Redesigning a nanobody against the trigger factor PPIase domain

The target is the FKBP-type PPIase domain of trigger factor from Neisseria meningitidis serogroup B.

Target sequence: GDRVIIDFEGKIDGEPFAGGASKNYAFVLGASQMLPEFEAGVVGMKAGESKDVTVNFPEDYHGKDVAGKTAVFTITLNNVSEATLP

Starting nanobody, numbered sequentially along the chain: DVQLVESGGGLVQPGGSLRLSCAYSGSTDNILAIDWYRQAPGKERELVAGIYSGGLFGADSTNYADSVKGRFTISRDSAKNTVYLQMNSLKPEDTAVYYCNALRAADGGFYDYWGQGTQVTVSS

The two are predicted to dock like this:
Amino acid sequence: GDRVIIDFEGKIDGEPFAGGASKNYAFVLGASQMLPEFEAGVVGMKAGESKDVTVNFPEDYHGKDVAGKTAVFTITLNNVSEATLP
Amino acid sequence: DVQLVESGGGLVQPGGSLRLSCAYSGSTDNILAIDWYRQAPGKERELVAGIYSGGLFGADSTNYADSVKGRFTISRDSAKNTVYLQMNSLKPEDTAVYYCNALRAADGGFYDYWGQGTQVTVSS
């Protein structure tokens, strides 16, 4: 998978929540660290694009304040990096 | 302006273990990711494992190539500016030069920095 660099801000019922926002977060598409809806929302985005992605946190999610809740994340794709460079 | 030094490589028998270290220094603010790559003779450099900061709730996250999942563990000691790759159950196909890469955000851009590499040889 490609390495992507994103900004994100999550809101539950229109309210930001602690730990739900980051700038310049890098990850590799296909990694299991992110919730499936979040990762699926990034697939196919172009650099510079912003998109709202709806994420349903599992009931057993380790983040107590968000478990079982639905968030809307505003995601901006800053960069797509090649996985191999000389 | 980011310097990376790999260490911990060597010769090991199949089934053995090694721990690689990647010490980073210089302009270490805004490092987004530290990755391990490897390159075997006649092959392309491939991603092995990476550690990424700034995810949900500020948690570090990790990624592994399928070929090393369950055998290799990446970790970070931020106090020492060092990332480790613990390699267990080593196989001859793990033989390669292992490289550390840092991704840094600076001056509106994203920059990769590479170390010199450390040789790992798994001899049957």

All structures and outcomes here are computed predictions, and none has been measured.

It is the pair p.Gly54Glu and p.Leu56Phe, in CDR2, that makes up the first trial: predicted binding worsens. Beforehand, the binder's Gly54 backbone hydrogen-bonds to target Ser22, and its Leu56 nestles among target Phe8, Gly20, Phe57 and Phe73. The variant cannot be placed reliably. A phenyl ring may crowd this aromatic pocket, but either swap could be responsible. The starting design stays.

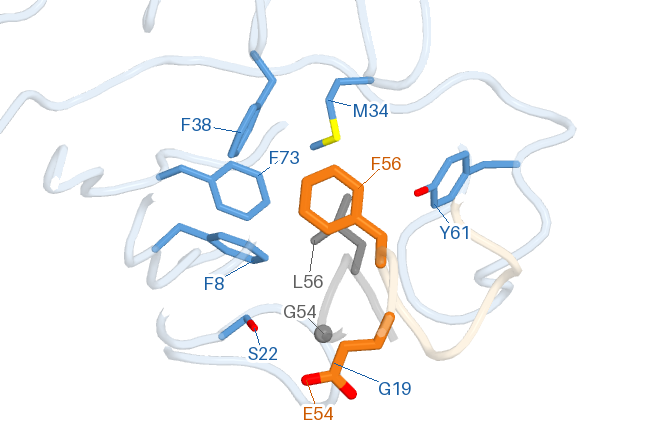
The swaps p.Gly54Glu and p.Leu56Phe, with old side chains gray, new ones orange, and target residues, including Phe8, Ser22 and Phe73, blue. In every panel, a dashed line is a polar contact in that particular model; the description keeps to bonds found in a majority of the models.

Under p.Gly54Arg and p.Phe110Tyr, predicted affinity moves upward. Binder Arg54 keeps the backbone bond to target Ser22 and now leans against target Tyr25. In CDR3, Tyr110 retains the phenylalanine's contacts with target Ile5, Asn24 and Asn79, loses Asn78, and adds a hydrogen bond to Asn24. A ring with a hydroxyl plausibly suits this partly polar patch, although the credit cannot be divided. Both swaps carry forward.

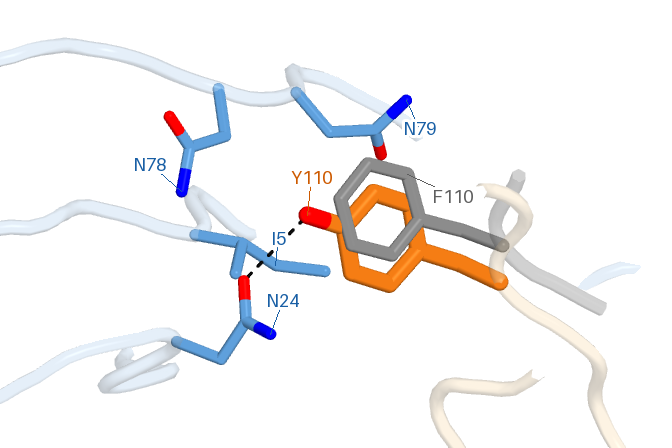
The swap p.Phe110Tyr beside target Ile5, Asn24, Asn78 and Asn79.

The predicted consequence of p.Asp112Tyr is greatly weakened binding. Asp112, in CDR3, forms a salt bridge with target Arg3, touches Ala83 and hydrogen-bonds to the Thr84 backbone. With tyrosine, no dependable complex emerges, probably because a bulky neutral ring cannot replace the charge pairing. Aspartate stays.

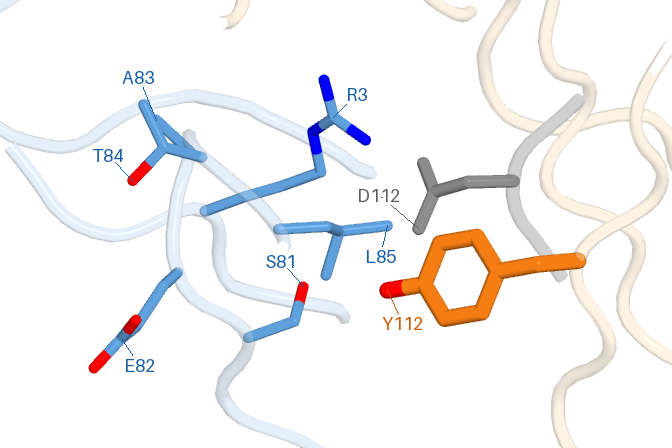
The swap p.Asp112Tyr near target Arg3, Ala83 and Thr84.

Binding to the target after p.Gly55Ser is predicted to be reduced. This CDR2 glycine grazes target Phe8 and Tyr25, whereas serine grazes only Tyr25. Its neighbors change more: Arg54 loses its bond to target Ser22, and Leu56 leaves target Phe57 and Phe73, while the binder's own Phe57 comes against target Phe57. The loop may need glycine's backbone freedom to seat its leucine. The swap is dropped.

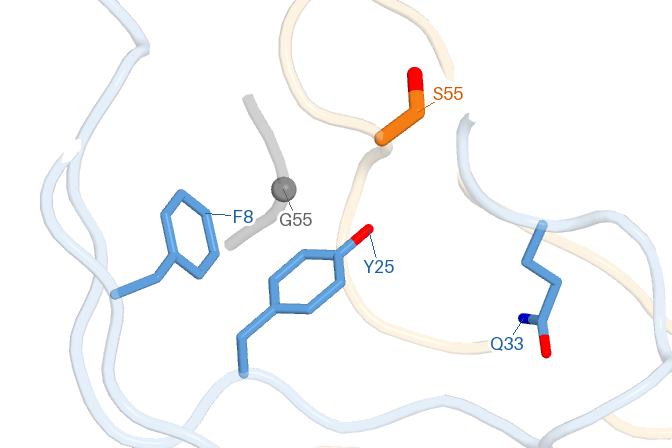
The swap p.Gly55Ser with target Phe8, Tyr25 and Gln33.

What is modeled next is p.Leu56Gly with p.Asp112Gly, and the pair appears to impair binding severely. Glycine removes both the CDR2 side chain in the target's aromatic pocket and the CDR3 charge facing target Arg3, and the binder's position becomes uncertain. Either loss could plausibly be costly, and neither swap is kept.

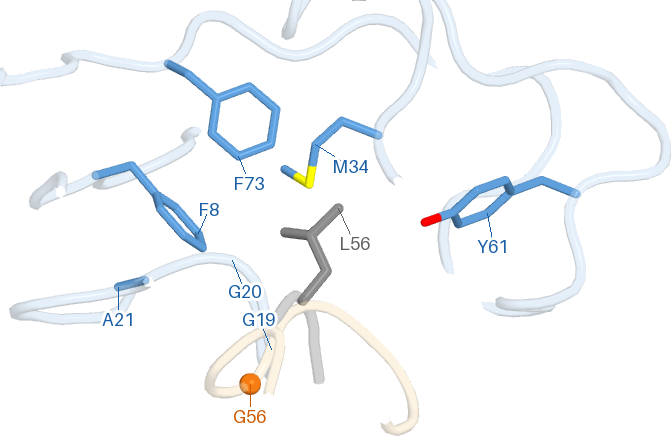
The swap p.Leu56Gly amid target Phe8, Met34 and Phe73.

The p.Gly55Arg variant's predicted affinity decreases sharply. No trustworthy arrangement is found with arginine replacing the glycine beside target Phe8 and Tyr25. Together with the serine result, this suggests that the CDR2 loop has little tolerance for a side chain here, however light glycine's own contacts are. Gly55 remains.

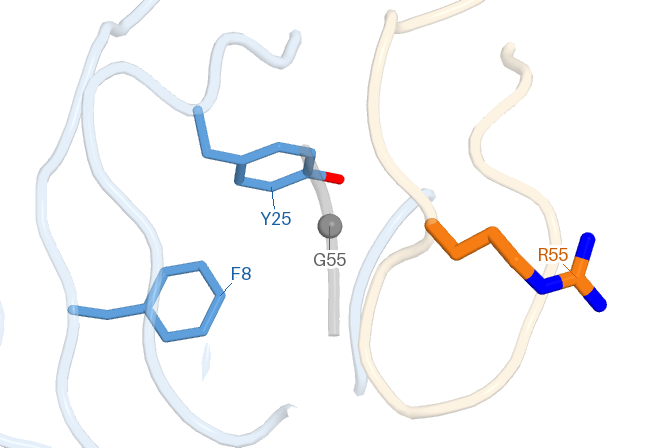
The p.Gly55Arg variant overlaid on the earlier design's pose, beside target Phe8 and Tyr25.

It is p.Leu32Trp and p.Leu103Gly that the next trial combines: predicted binding becomes much worse. Leu32 in CDR1 rests against target Ile5 and Asn24, and Leu103 in CDR3 against target Arg3 and Ile5. The new contacts cannot be assigned with confidence. Tryptophan may crowd this patch, or glycine may leave it uncovered. Both leucines stay.

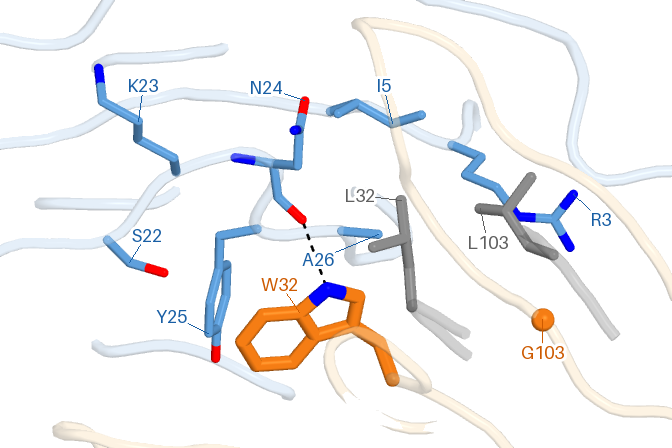
The swaps p.Leu32Trp and p.Leu103Gly around target Arg3, Ile5 and Asn24.

Under p.Asn101Asp, predicted affinity hardly moves. The CDR3 asparagine only brushes target Arg3 and Ala83, while aspartate forms a salt bridge with Arg3. Meanwhile, binder Asp112 loses its hydrogen bond to the target's Thr84 backbone, so gain and loss may cancel. The best design so far keeps Asn101.

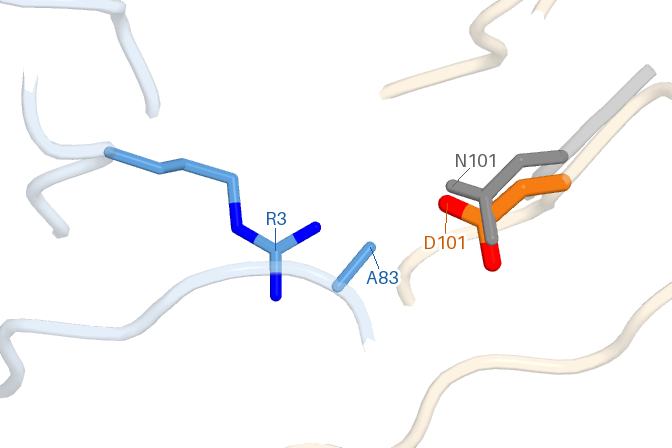
The swap p.Asn101Asp beside target Arg3 and Ala83.

The computed consequence of p.Ile34Val with p.Leu56Ile is much weaker binding. Ile34 in CDR1 has no lasting target contact, whereas binder Leu56 occupies the aromatic pocket. The variant finds no convincing fit. Isoleucine is just as large as leucine but branches nearer the backbone, so the pocket may be selective for shape, although valine could also disturb the nanobody's core. Both swaps are discarded.

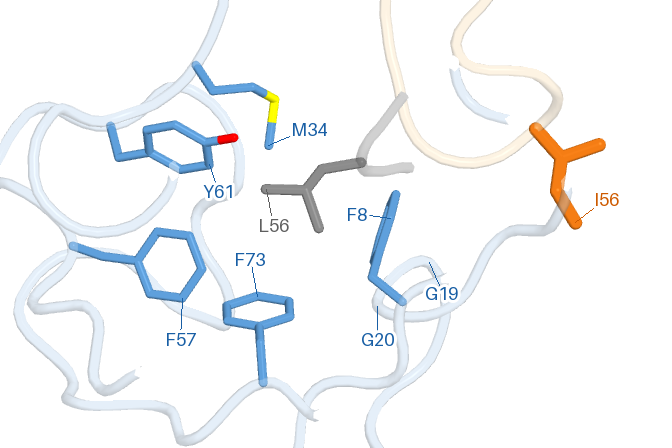
The swap p.Leu56Ile overlaid on the earlier design's pose, among target Phe8, Phe57 and Phe73.

Binding after p.Ser53Met and p.Phe57Met, both in CDR2, is predicted to improve. Binder residue 53 skims target Tyr25 before and after. Met57 preserves the backbone-to-backbone hydrogen bond with target Gly19 and the contacts with Gly19 and Tyr61, but gives up Phe17, Ala18 and Val66. Binder Leu56 also loses touch with target Gly20. These contacts do not explain the gain. Both methionines enter the best design so far.

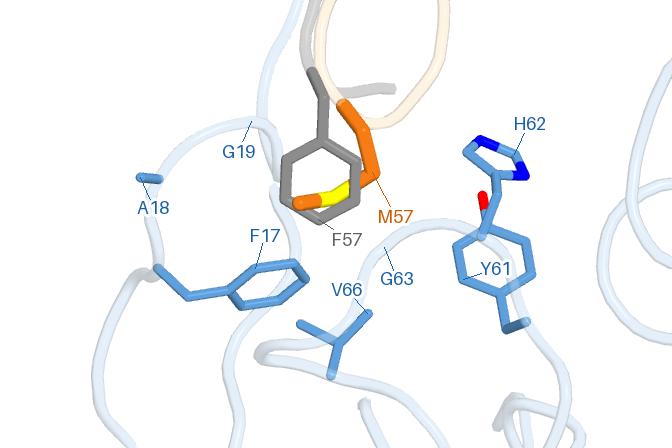
The swap p.Phe57Met near target Phe17, Gly19, Tyr61 and Val66.

What is modeled in this trial is p.Met57Phe with p.Tyr110Phe, and it appears to impair binding greatly. Binder residue 57 loses its hold on target Gly19 and lies against Met34 and Tyr61. Binder residue 110 leaves target Asn24, Asn78 and Asn79, keeping Ile5 and meeting Arg3 and Val4. Binder Leu56 trades target Phe57 for Met34, and framework Tyr37 leaves target Ala83, suggesting that the whole nanobody shifts. Both phenylalanines were present at the start, so their effect may depend on the surrounding swaps. Met57 and Tyr110 stay.

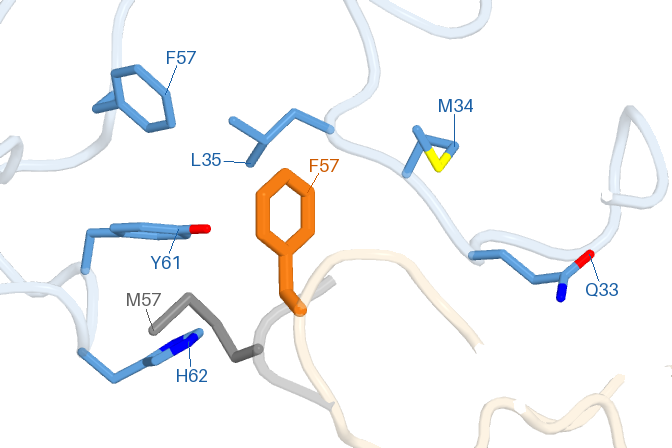
The swap p.Met57Phe, with the old binder overlaid on the new pose, near target Met34 and Tyr61.

The p.Asp35Ala variant's predicted affinity increases. Neither residue at this CDR1 position contacts the target steadily, but framework Asn63 gains a hydrogen bond to target Gln33, and binder Asp112 settles against target Thr84. The benefit is presumably indirect, perhaps because removing a charge lets the binding face sit more comfortably. Ala35 carries forward.

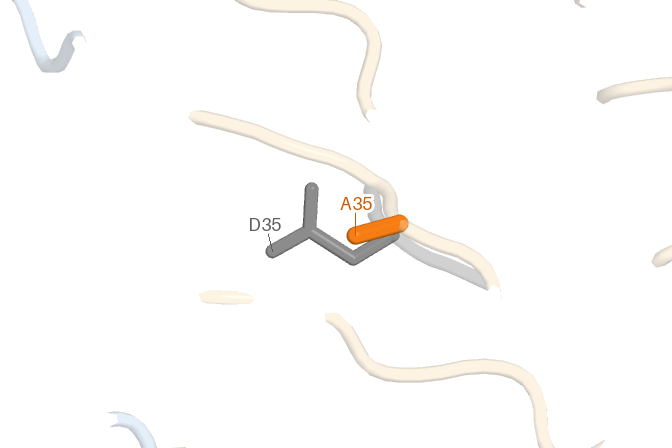
The swap p.Asp35Ala, with no target residue close enough to draw.

It is p.Leu56Glu with p.Ala105Thr that comes next: predicted binding worsens greatly. Where leucine sits against target Phe8, Phe57 and Phe73, glutamate only grazes Phe8, Gly19 and Tyr25. Hydrogen bonds from binder Met57 to target Gly19 and from framework Ser61 to target Tyr25 disappear. In CDR3, threonine brushes target Asn24 just as alanine does, so a charge at the nonpolar pocket is the likelier cause, though it is not tested alone. Neither swap is kept.

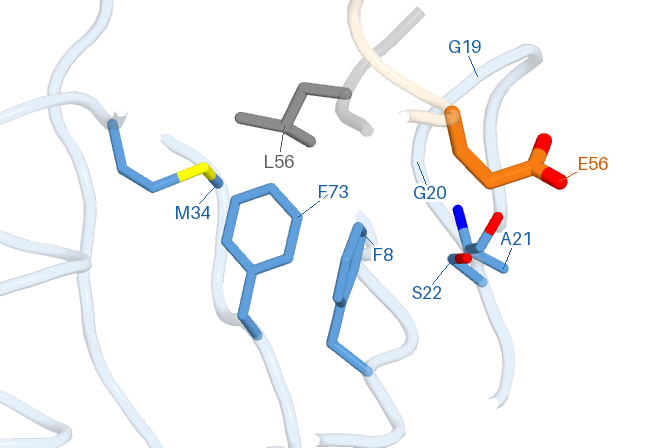
The swap p.Leu56Glu near target Phe8, Gly19 and Phe73.

Under p.Leu32Thr and p.Ala105Ile, modeled affinity moves downward. Binder Thr32 exchanges leucine's contacts with target Ile5 and Asn24 for a hydrogen bond to the Asn24 backbone. Binder Ile105 now covers those target residues, while Tyr110 loses its contact and hydrogen bond with target Asn24. The new interactions seem a poor trade for the old, and the best design so far stands.

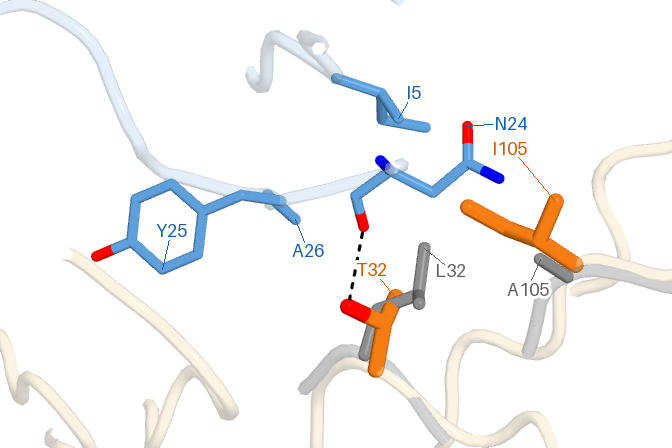
The swaps p.Leu32Thr and p.Ala105Ile beside target Ile5 and Asn24.

The expected consequence of p.Arg54Leu with p.Gly55Leu is severely weakened binding. Beforehand, the binder's Arg54 backbone bonds to target Ser22, and Gly55 lightly touches target Phe8, Gly19 and Tyr25. Afterward, the complex is too uncertain to read. The result fits the apparent need for glycine at position 55, though losing arginine may contribute. Both swaps are dropped.

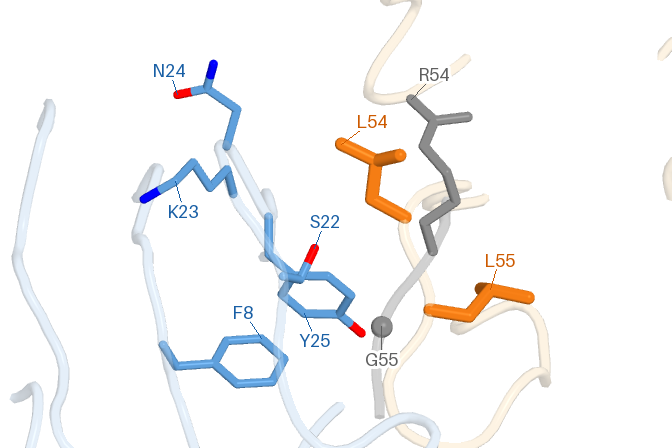
The swaps p.Arg54Leu and p.Gly55Leu near target Phe8, Ser22 and Tyr25.

Binding after p.Ala105Gly is predicted to be essentially unchanged. The faint contact between this CDR3 position and target Asn24 vanishes, and binder Asp112 sits less snugly against target Thr84. The alanine methyl group seems to contribute little, but removing it brings no gain, so Ala105 stays.

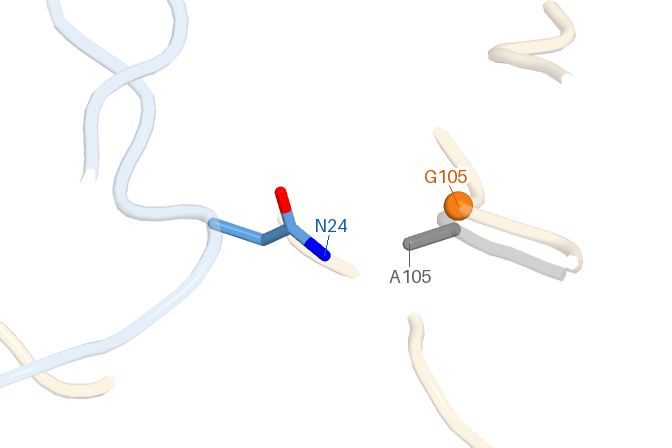
The swap p.Ala105Gly beside target Asn24.

The best design overall carries p.Asp35Ala, p.Ser53Met, p.Gly54Arg, p.Phe57Met and p.Phe110Tyr. It is predicted to bind far better than the starting nanobody, with moderate confidence in its modeled interface.

Final sequence: DVQLVESGGGLVQPGGSLRLSCAYSGSTDNILAIAWYRQAPGKERELVAGIYMRGLMGADSTNYADSVKGRFTISRDSAKNTVYLQMNSLKPEDTAVYYCNALRAADGGYYDYWGQGTQVTVSS

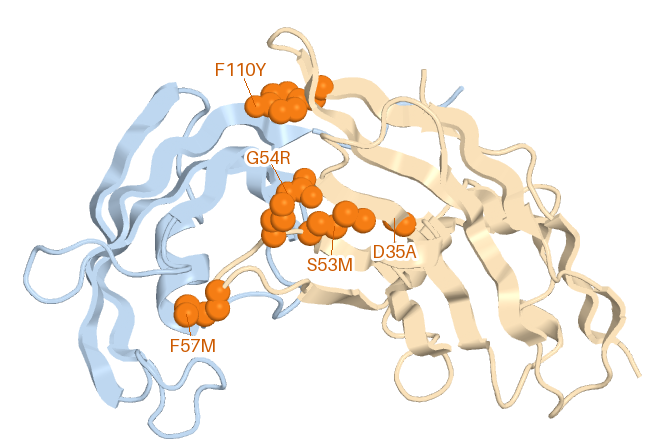
The whole final complex, with the target pale blue, the binder pale orange, and side chains that differ from the start as orange spheres.

The predictions favor a CDR2 loop that seats Leu56 among target Phe8, Phe57 and Phe73, keeps glycine at position 55, and offers backbone hydrogen bonds from positions 54 and 57 to target Ser22 and Gly19. Met53 with Met57, and Arg54 with Tyr110, are favored as pairs. Around target Ile5, the preferred binder has nonpolar Leu32 and Leu103, along with Tyr110, which also hydrogen-bonds to target Asn24. It sets acidic Asp112 opposite target Arg3 and has small, neutral alanine at position 35. The framework adds polar contacts through Ser61 and Asn63 and aromatic ones through Tyr37 and Trp114, although no trial varies them.

The predictions argue against adding a side chain at binder position 55 or giving up the charge at 112. On the evidence of paired swaps only, they also disfavor replacing the leucines at 32, 103 and especially 56, where variants with larger, smaller, charged and differently branched residues all fare worse.